# Substitutions in a nanobody against a CENP-V/GFA protein

The starting design was a 119-residue nanobody (VHH), set against a CENP-V/GFA domain-containing protein from Sphingomonadales through all three CDR loops and part of its framework. Every structure and outcome here is a model's prediction rather than an experimental result.

Target: MTEAVRHASCRCGQVRMTCTGEPIRVSVCHCRECKARSGSAFAAQVRFPAGQVRINGEEKAKMWQYTGASGNTADFFFCGTCGSGVWYRARPYHDAYAIPLGNFEPGHGFVPDYSVYEERMEPWVSIAGDGIEHYD

Starting design: EVQLVESGGGLVQPGGSLRLSCAASGFTFSRYEMSWVRQAPGKGLEWVSYISNKRNVTNYADSVKGRFTISRDNSKNTLYLQMNSLRAEDTASYYCARVSVKEPGYDVWGQGTLVTVSS

Predicted structure:
Amino acid sequence: MTEAVRHASCRCGQVRMTCTGEPIRVSVCHCRECKARSGSAFAAQVRFPAGQVRINGEEKAKMWQYTGASGNTADFFFCGTCGSGVWYRARPYHDAYAIPLGNFEPGHGFVPDYSVYEERMEPWVSIAGDGIEHYD
Amino acid sequence: EVQLVESGGGLVQPGGSLRLSCAASGFTFSRYEMSWVRQAPGKGLEWVSYISNKRNVTNYADSVKGRFTISRDNSKNTLYLQMNSLRAEDTASYYCARVSVKEPGYDVWGQGTLVTVSS
């Protein structure tokens, strides 16, 4: 059986992620923090086990650590040249990469499993698709 | 009340096997991704295994691949970890953890069950 291969990168192409196989989770988040960090009406991300992700140009990424209200910490990486967010990793379980969905080359085929903080969703936005679970 | 309760830990010789169980209650178990996380004495937390609720996917830390198998029975609200070919370095408290839907990380933890692998 041939495993899928998908490619993602920052805008300038210096930081690149090659993902094999299938993700373990695809999510959309409407919370204030995700809007702020993405600069978008919502953030969407794709989570792959670390063993399925190969990173080129990692030395060009910068890191910013965030601790949320619940005390959970995540390390957010972005390209030091173009500013694109490239992945983040939650602690303590850390053996997965969460990659912005928009960084993947077209044709990736990802569909969200979850849409969360929909109480904060912009009024003109709707997240549609069979099987998507919606949370406020 | 949301709870996760692990069982099945104990003393086992190297090369032996154990099966851990995690009983879930107080929430819709089938709607949540789950993991096993372990903590060796005096060490930090180490993720061991993950099982999805929606994508029929499992995954494992490199240190346990081929030896451990995660599974779930949604009709019994139970998560399992079958541990084979146990080694001394597998000695740890093993925790069942519910993956948070809304935030990075885990939002519910069990109390842990101790596995000791020793001659």

Numbering is sequential along each chain, following no antibody scheme. Binder R31, K54 and R55 formed salt bridges with target E133 or D113, while binder E33 paired with target R25 and R47. Binder W47 lay against target Y93, and CDR3 reached target Y114, Y117 and Y135.

## K to R at position 54, V to Q at position 99

Binder K54 paired with target E133 and lay against D113 and Y114; binder V99 grazed target R25. Applied to the starting design, these substitutions were predicted to be about binding-neutral and were not kept. R54 traded the salt bridge for hydrogen bonds to the target backbone at D113 and G131, perhaps an even exchange. Q99 remained peripheral.

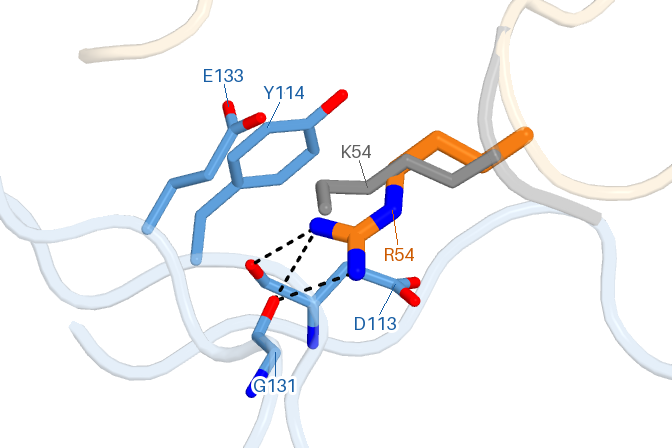
K to R at position 54, with the old side chain gray, the new one orange, and target D113, Y114, G131 and E133 blue. The close-ups each come from a single predicted structure, whose polar contacts are dashed; the text follows the consensus of the predictions, so the two can differ.

## K to R at position 102, P to E at position 104

Binder K102 contacted target V116, Y117 and D136, and binder P104 met target N72, A74, Y88 and A90. Predicted binding went up, and both substitutions were carried forward. In a shifted pose, R102 gained a salt bridge to target E119, E104 hydrogen-bonded to target Y117, and binder E103 paired with target R25 and R47. Better charge pairing probably helped.

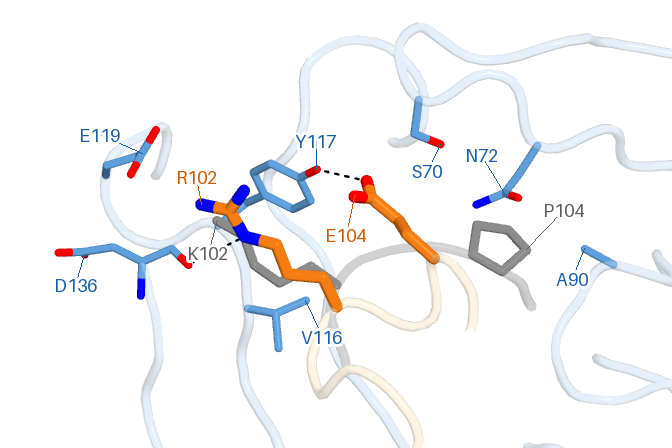
K to R at position 102 and P to E at position 104, with target N72, Y117 and E119.

## K to Y at position 54, V to Y at position 101

Binder K54 still paired with target E133, while binder V101 touched target Y135 and R25. The computed outcome for target engagement was a loss. Both tyrosines lay against target Y114, but the salt bridge and the backbone hydrogen bond from position 101 to target R25 disappeared. The rings may have displaced the loops.

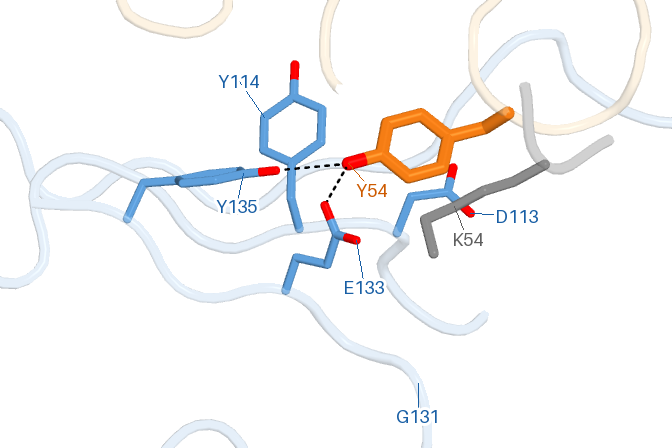
K to Y at position 54, with target Y114, E133 and Y135.

## N to Q at position 53, N to A at position 59

Binder N53 hydrogen-bonded to target Y114, and binder N59 to the target's D95 backbone. This variant was modelled as a worse binder than the best design so far. Q53 only brushed target D113, and A59 rested on target P49. Losing both hydrogen bonds was the likely cost.

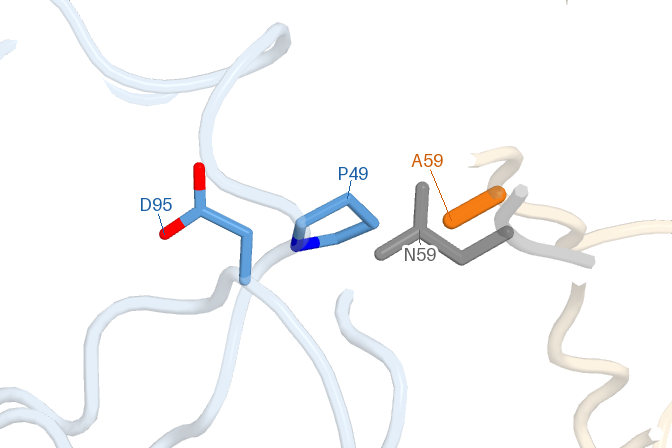
N to A at position 59, with target P49 and D95.

## Y to V at position 50, E to D at position 103

Binder Y50 rested on target I24, and binder E103 paired with target R25 and R47. These substitutions within the binding region were predicted to favor binding, and both were kept. D103 preserved those salt bridges and hydrogen-bonded to target Y93, while V50 touched target I24 and H94. Smaller side chains may have let CDR2 settle closer, since binder S52 and V57 gained contacts.

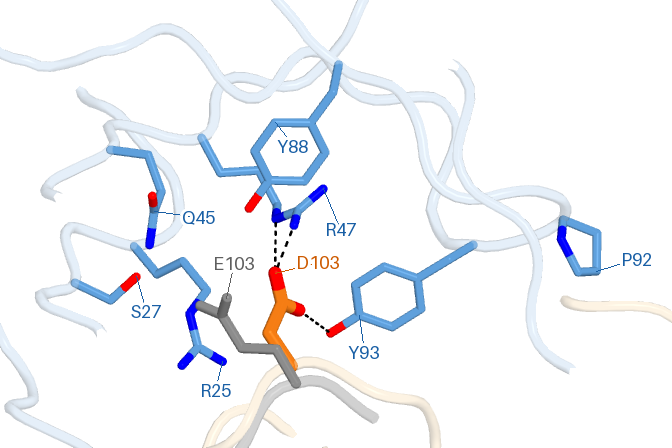
E to D at position 103, with target R25, R47 and Y93.

## R to Y at position 31, K to R at position 54, D to W at position 103

Binder R31 paired with target E133 and binder D103 with target R25 and R47; binder K54 now made little contact. The predicted direction for binding was sharply downward. The pose shifted, with Y31 on target Y135, R54 on target D113, and W103 among target Y66, F76 and Y88. The new packing apparently could not replace the lost salt bridges.

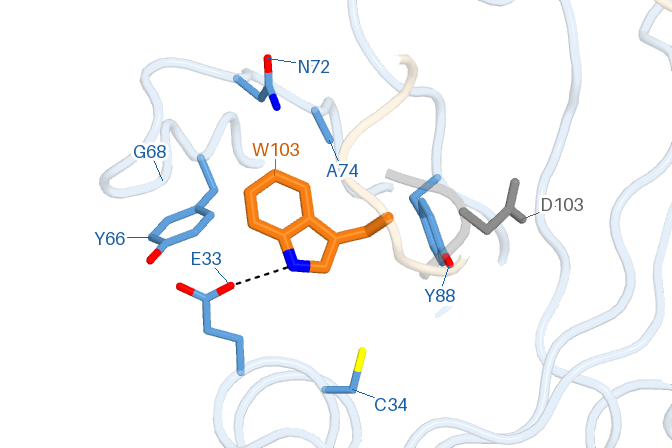
D to W at position 103, with target Y66, A74 and Y88 and the old binder laid onto the new pose.

## R to S at position 55, V to Y at position 57

Binder R55 paired with target D113, and binder V57 nestled among target E22, P23, I24 and P49. Applied to the best design so far, the pair strongly disfavored predicted binding. S55 made no lasting contact, and Y57 retained only target I24 and P49 as the pose moved. Lost charge, added bulk or both could be responsible.

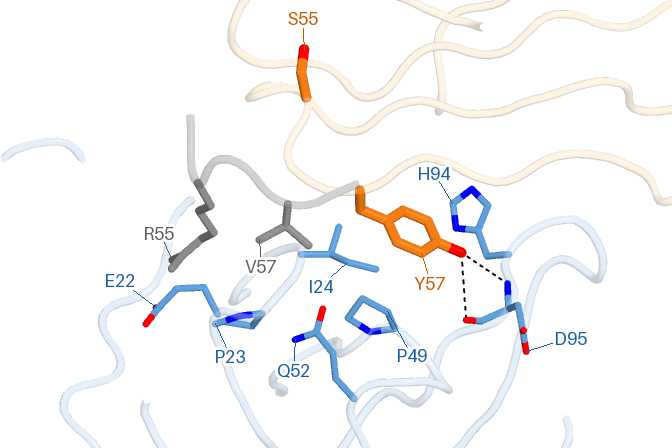
R to S at position 55 and V to Y at position 57, with target P23, I24 and P49.

## R to G at position 102, Y to K at position 106

Binder R102 contacted target Y117 and D136, while binder Y106 leaned on target H94. Modelled binding went down steeply. In a shifted pose, G102 merely skimmed target C29, C34 and R91, and K106 met target S70. Glycine, flexible and lacking a side chain, may have unanchored CDR3.

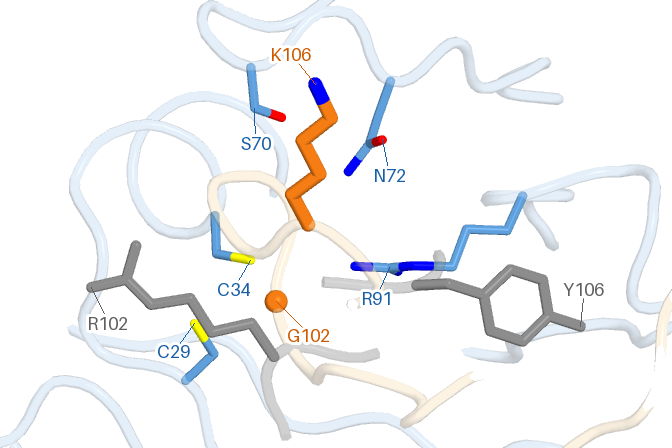
R to G at position 102 and Y to K at position 106, with target C29, S70 and R91 and the old binder laid onto the new pose.

## R to T at position 31, I to L at position 51, V to L at position 57

Binder R31 paired with target E133, binder I51 had no stable contact, and binder V57 covered the patch around target I24. The expected outcome for engagement was a large loss. T31 lost the salt bridge, L51 stayed uninvolved, and L57 kept only target E22, suggesting that two separate footholds had weakened.

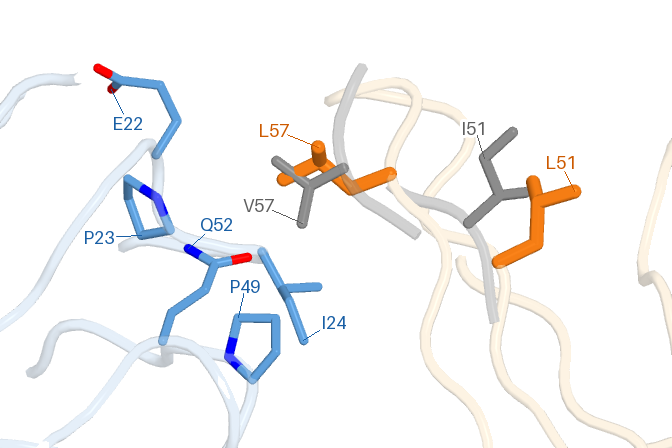
I to L at position 51 and V to L at position 57, with target E22, I24 and P49.

## V to W at position 57, R to L at position 102, D to E at position 103

Binder V57 sat by target I24, binder R102 on target Y117, and binder D103 against target R25 and R47. The variant was predicted to be a far worse binder than the best design so far. It could not be placed reliably on the target, so no contacts explain the result.

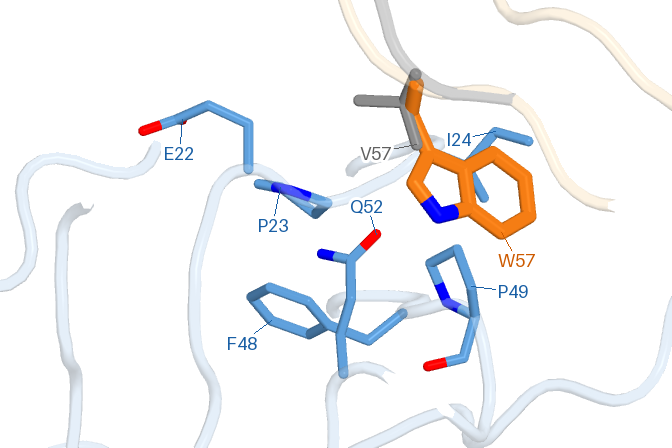
V to W at position 57, laid onto the earlier design's pose, with target P23, I24 and P49.

## V to Y at position 50, V to D at position 99, Y to W at position 106

Binder V50 touched target I24 and H94; the latter also met binder Y106 and, faintly, binder V99. These interface substitutions favored computed binding, and all were carried forward. Y50, D99 and W106 gathered around target Y93, and D99 hydrogen-bonded to target H94. Enclosing Y93 probably helped, and the return of tyrosine at position 50 suggests that its value depended on its neighbors.

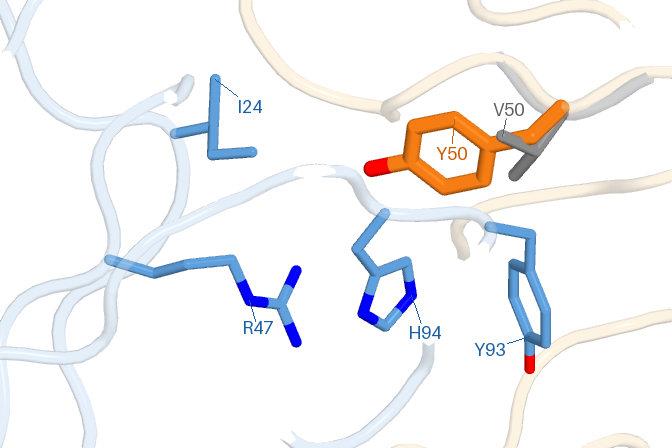
V to Y at position 50, with target I24, Y93 and H94 and the old binder laid onto the new pose.

## D to E at position 99, D to S at position 103

Binder D99 contacted target Y93 and H94, and binder D103 paired with target R47. The direction of predicted binding was steeply downward. The longer E99 paired with target R91 instead, while S103 only grazed target Y117. The new salt bridge apparently did not make up for the contacts surrendered.

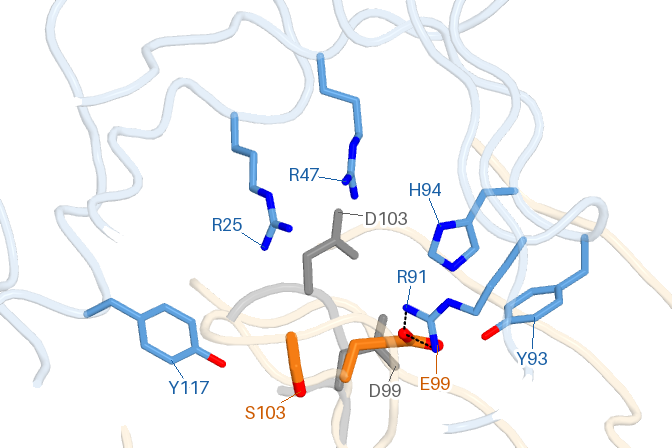
D to E at position 99 and D to S at position 103, with target R47, R91, H94 and Y117.

## R to K at position 31, Y to R at position 50, G to A at position 105

Binder R31 paired with target E133, binder Y50 lay against target Y93 and H94, and binder G105 skimmed target R91 and Y93. Applied together, the substitutions strongly disfavored modelled binding. The pose shifted: K31 lost the salt bridge, R50 hydrogen-bonded to target H94 but left Y93, and A105 found no partner. Positive charge alone seemed insufficient at position 31.

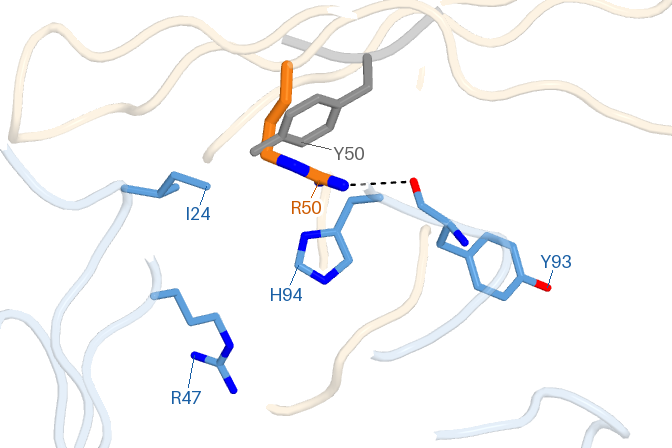
Y to R at position 50, with target I24, Y93 and H94.

## R to S at position 31, D to K at position 103, G to N at position 105

Binder R31 and D103 paired with target E133 and R47, respectively, while binder G105 was marginal. Predicted binding fell sharply. The nanobody took a different pose, with S31 disengaged, K103 on target V116 and Y117, and N105 hydrogen-bonded to target S70. The target's arginines plausibly repelled the lysine.

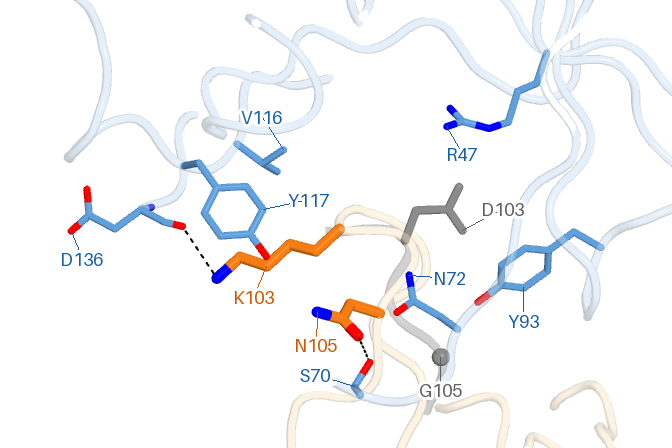
D to K at position 103 and G to N at position 105, with target R47, S70 and Y117.

## Y to F at position 50, D to S at position 103, G to N at position 105

Binder Y50 contacted target Y93 and H94, binder D103 held target R47, and binder G105 hardly reached the target. The computed outcome for engagement was a loss. As the pose shifted, F50 met target I24 and H94, while S103 and N105 made only glancing contacts. The missing acid at position 103 was again a likely contributor.

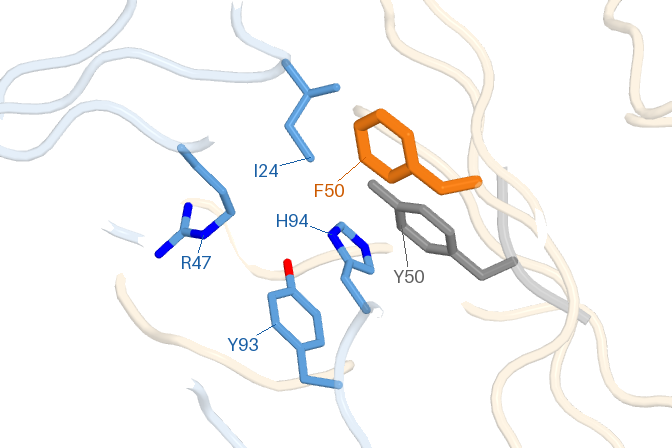
Y to F at position 50, with target I24, Y93 and H94.

## Y to W at position 32, N to R at position 59, R to N at position 102

Binder Y32 brushed target Y135, binder N59 hydrogen-bonded to the target backbone at Y93 and H94, and binder R102 engaged target Y117, E119 and D136. This variant was expected to bind far worse than the best design so far. In a shifted pose, W32 and R59 made little contact, and N102 lay against target C31. Losing polar anchors in two loops probably mattered.

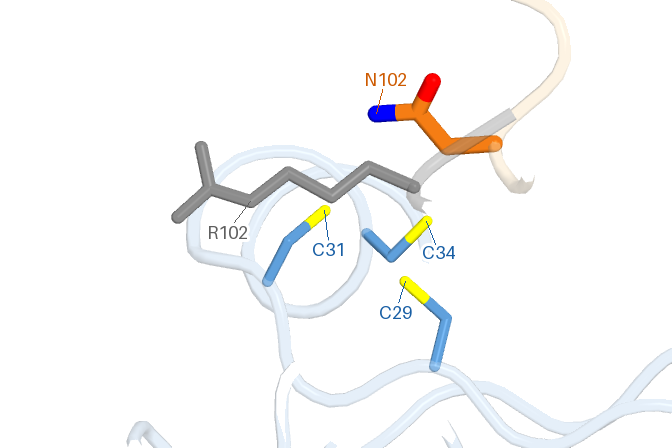
R to N at position 102, with target C29, C31 and C34 and the old binder laid onto the new pose.

## The final design and what the target wants

The best design overall: EVQLVESGGGLVQPGGSLRLSCAASGFTFSRYEMSWVRQAPGKGLEWVSYISNKRNVTNYADSVKGRFTISRDNSKNTLYLQMNSLRAEDTASYYCARDSVRDEGWDVWGQGTLVTVSS

It carried V to D at position 99, K to R at position 102, E to D at position 103, P to E at position 104 and Y to W at position 106, all in CDR3. It was predicted to bind far better than the start, with a confidently modelled interface.

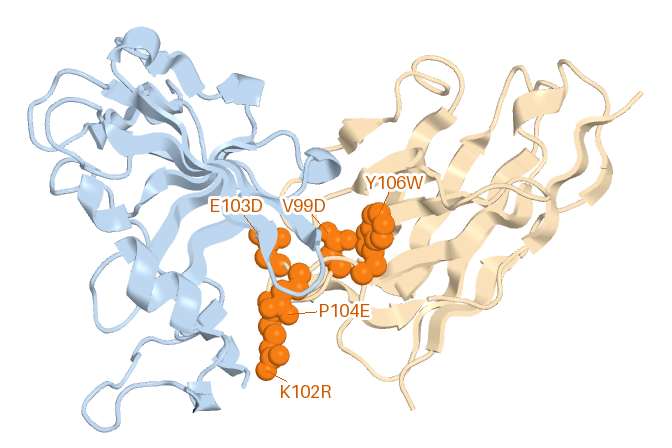
The final complex, with the target pale blue, the binder pale orange, and side chains that differ from the start as orange spheres.

Because substitutions came in groups, individual roles remain inferences. The predictions favor matched charges: an acid at binder position 103 facing target R47, arginine at 102 reaching target Y117, E119 and D136, and arginine at 31 beside target E133. They also favor binder E104 against target Y117, and binder Y50, D99 and W106 around target Y93. In CDR2, they favor keeping the hydrogen-bonding asparagines at 53 and 59, arginine at 55 and a compact valine at 57.

They disfavor removing the charge at binder positions 102 or 103, replacing binder R31, and enlarging position 57. Aromatic bulk fared well around target Y93, but poorly in variants where it replaced a salt bridge.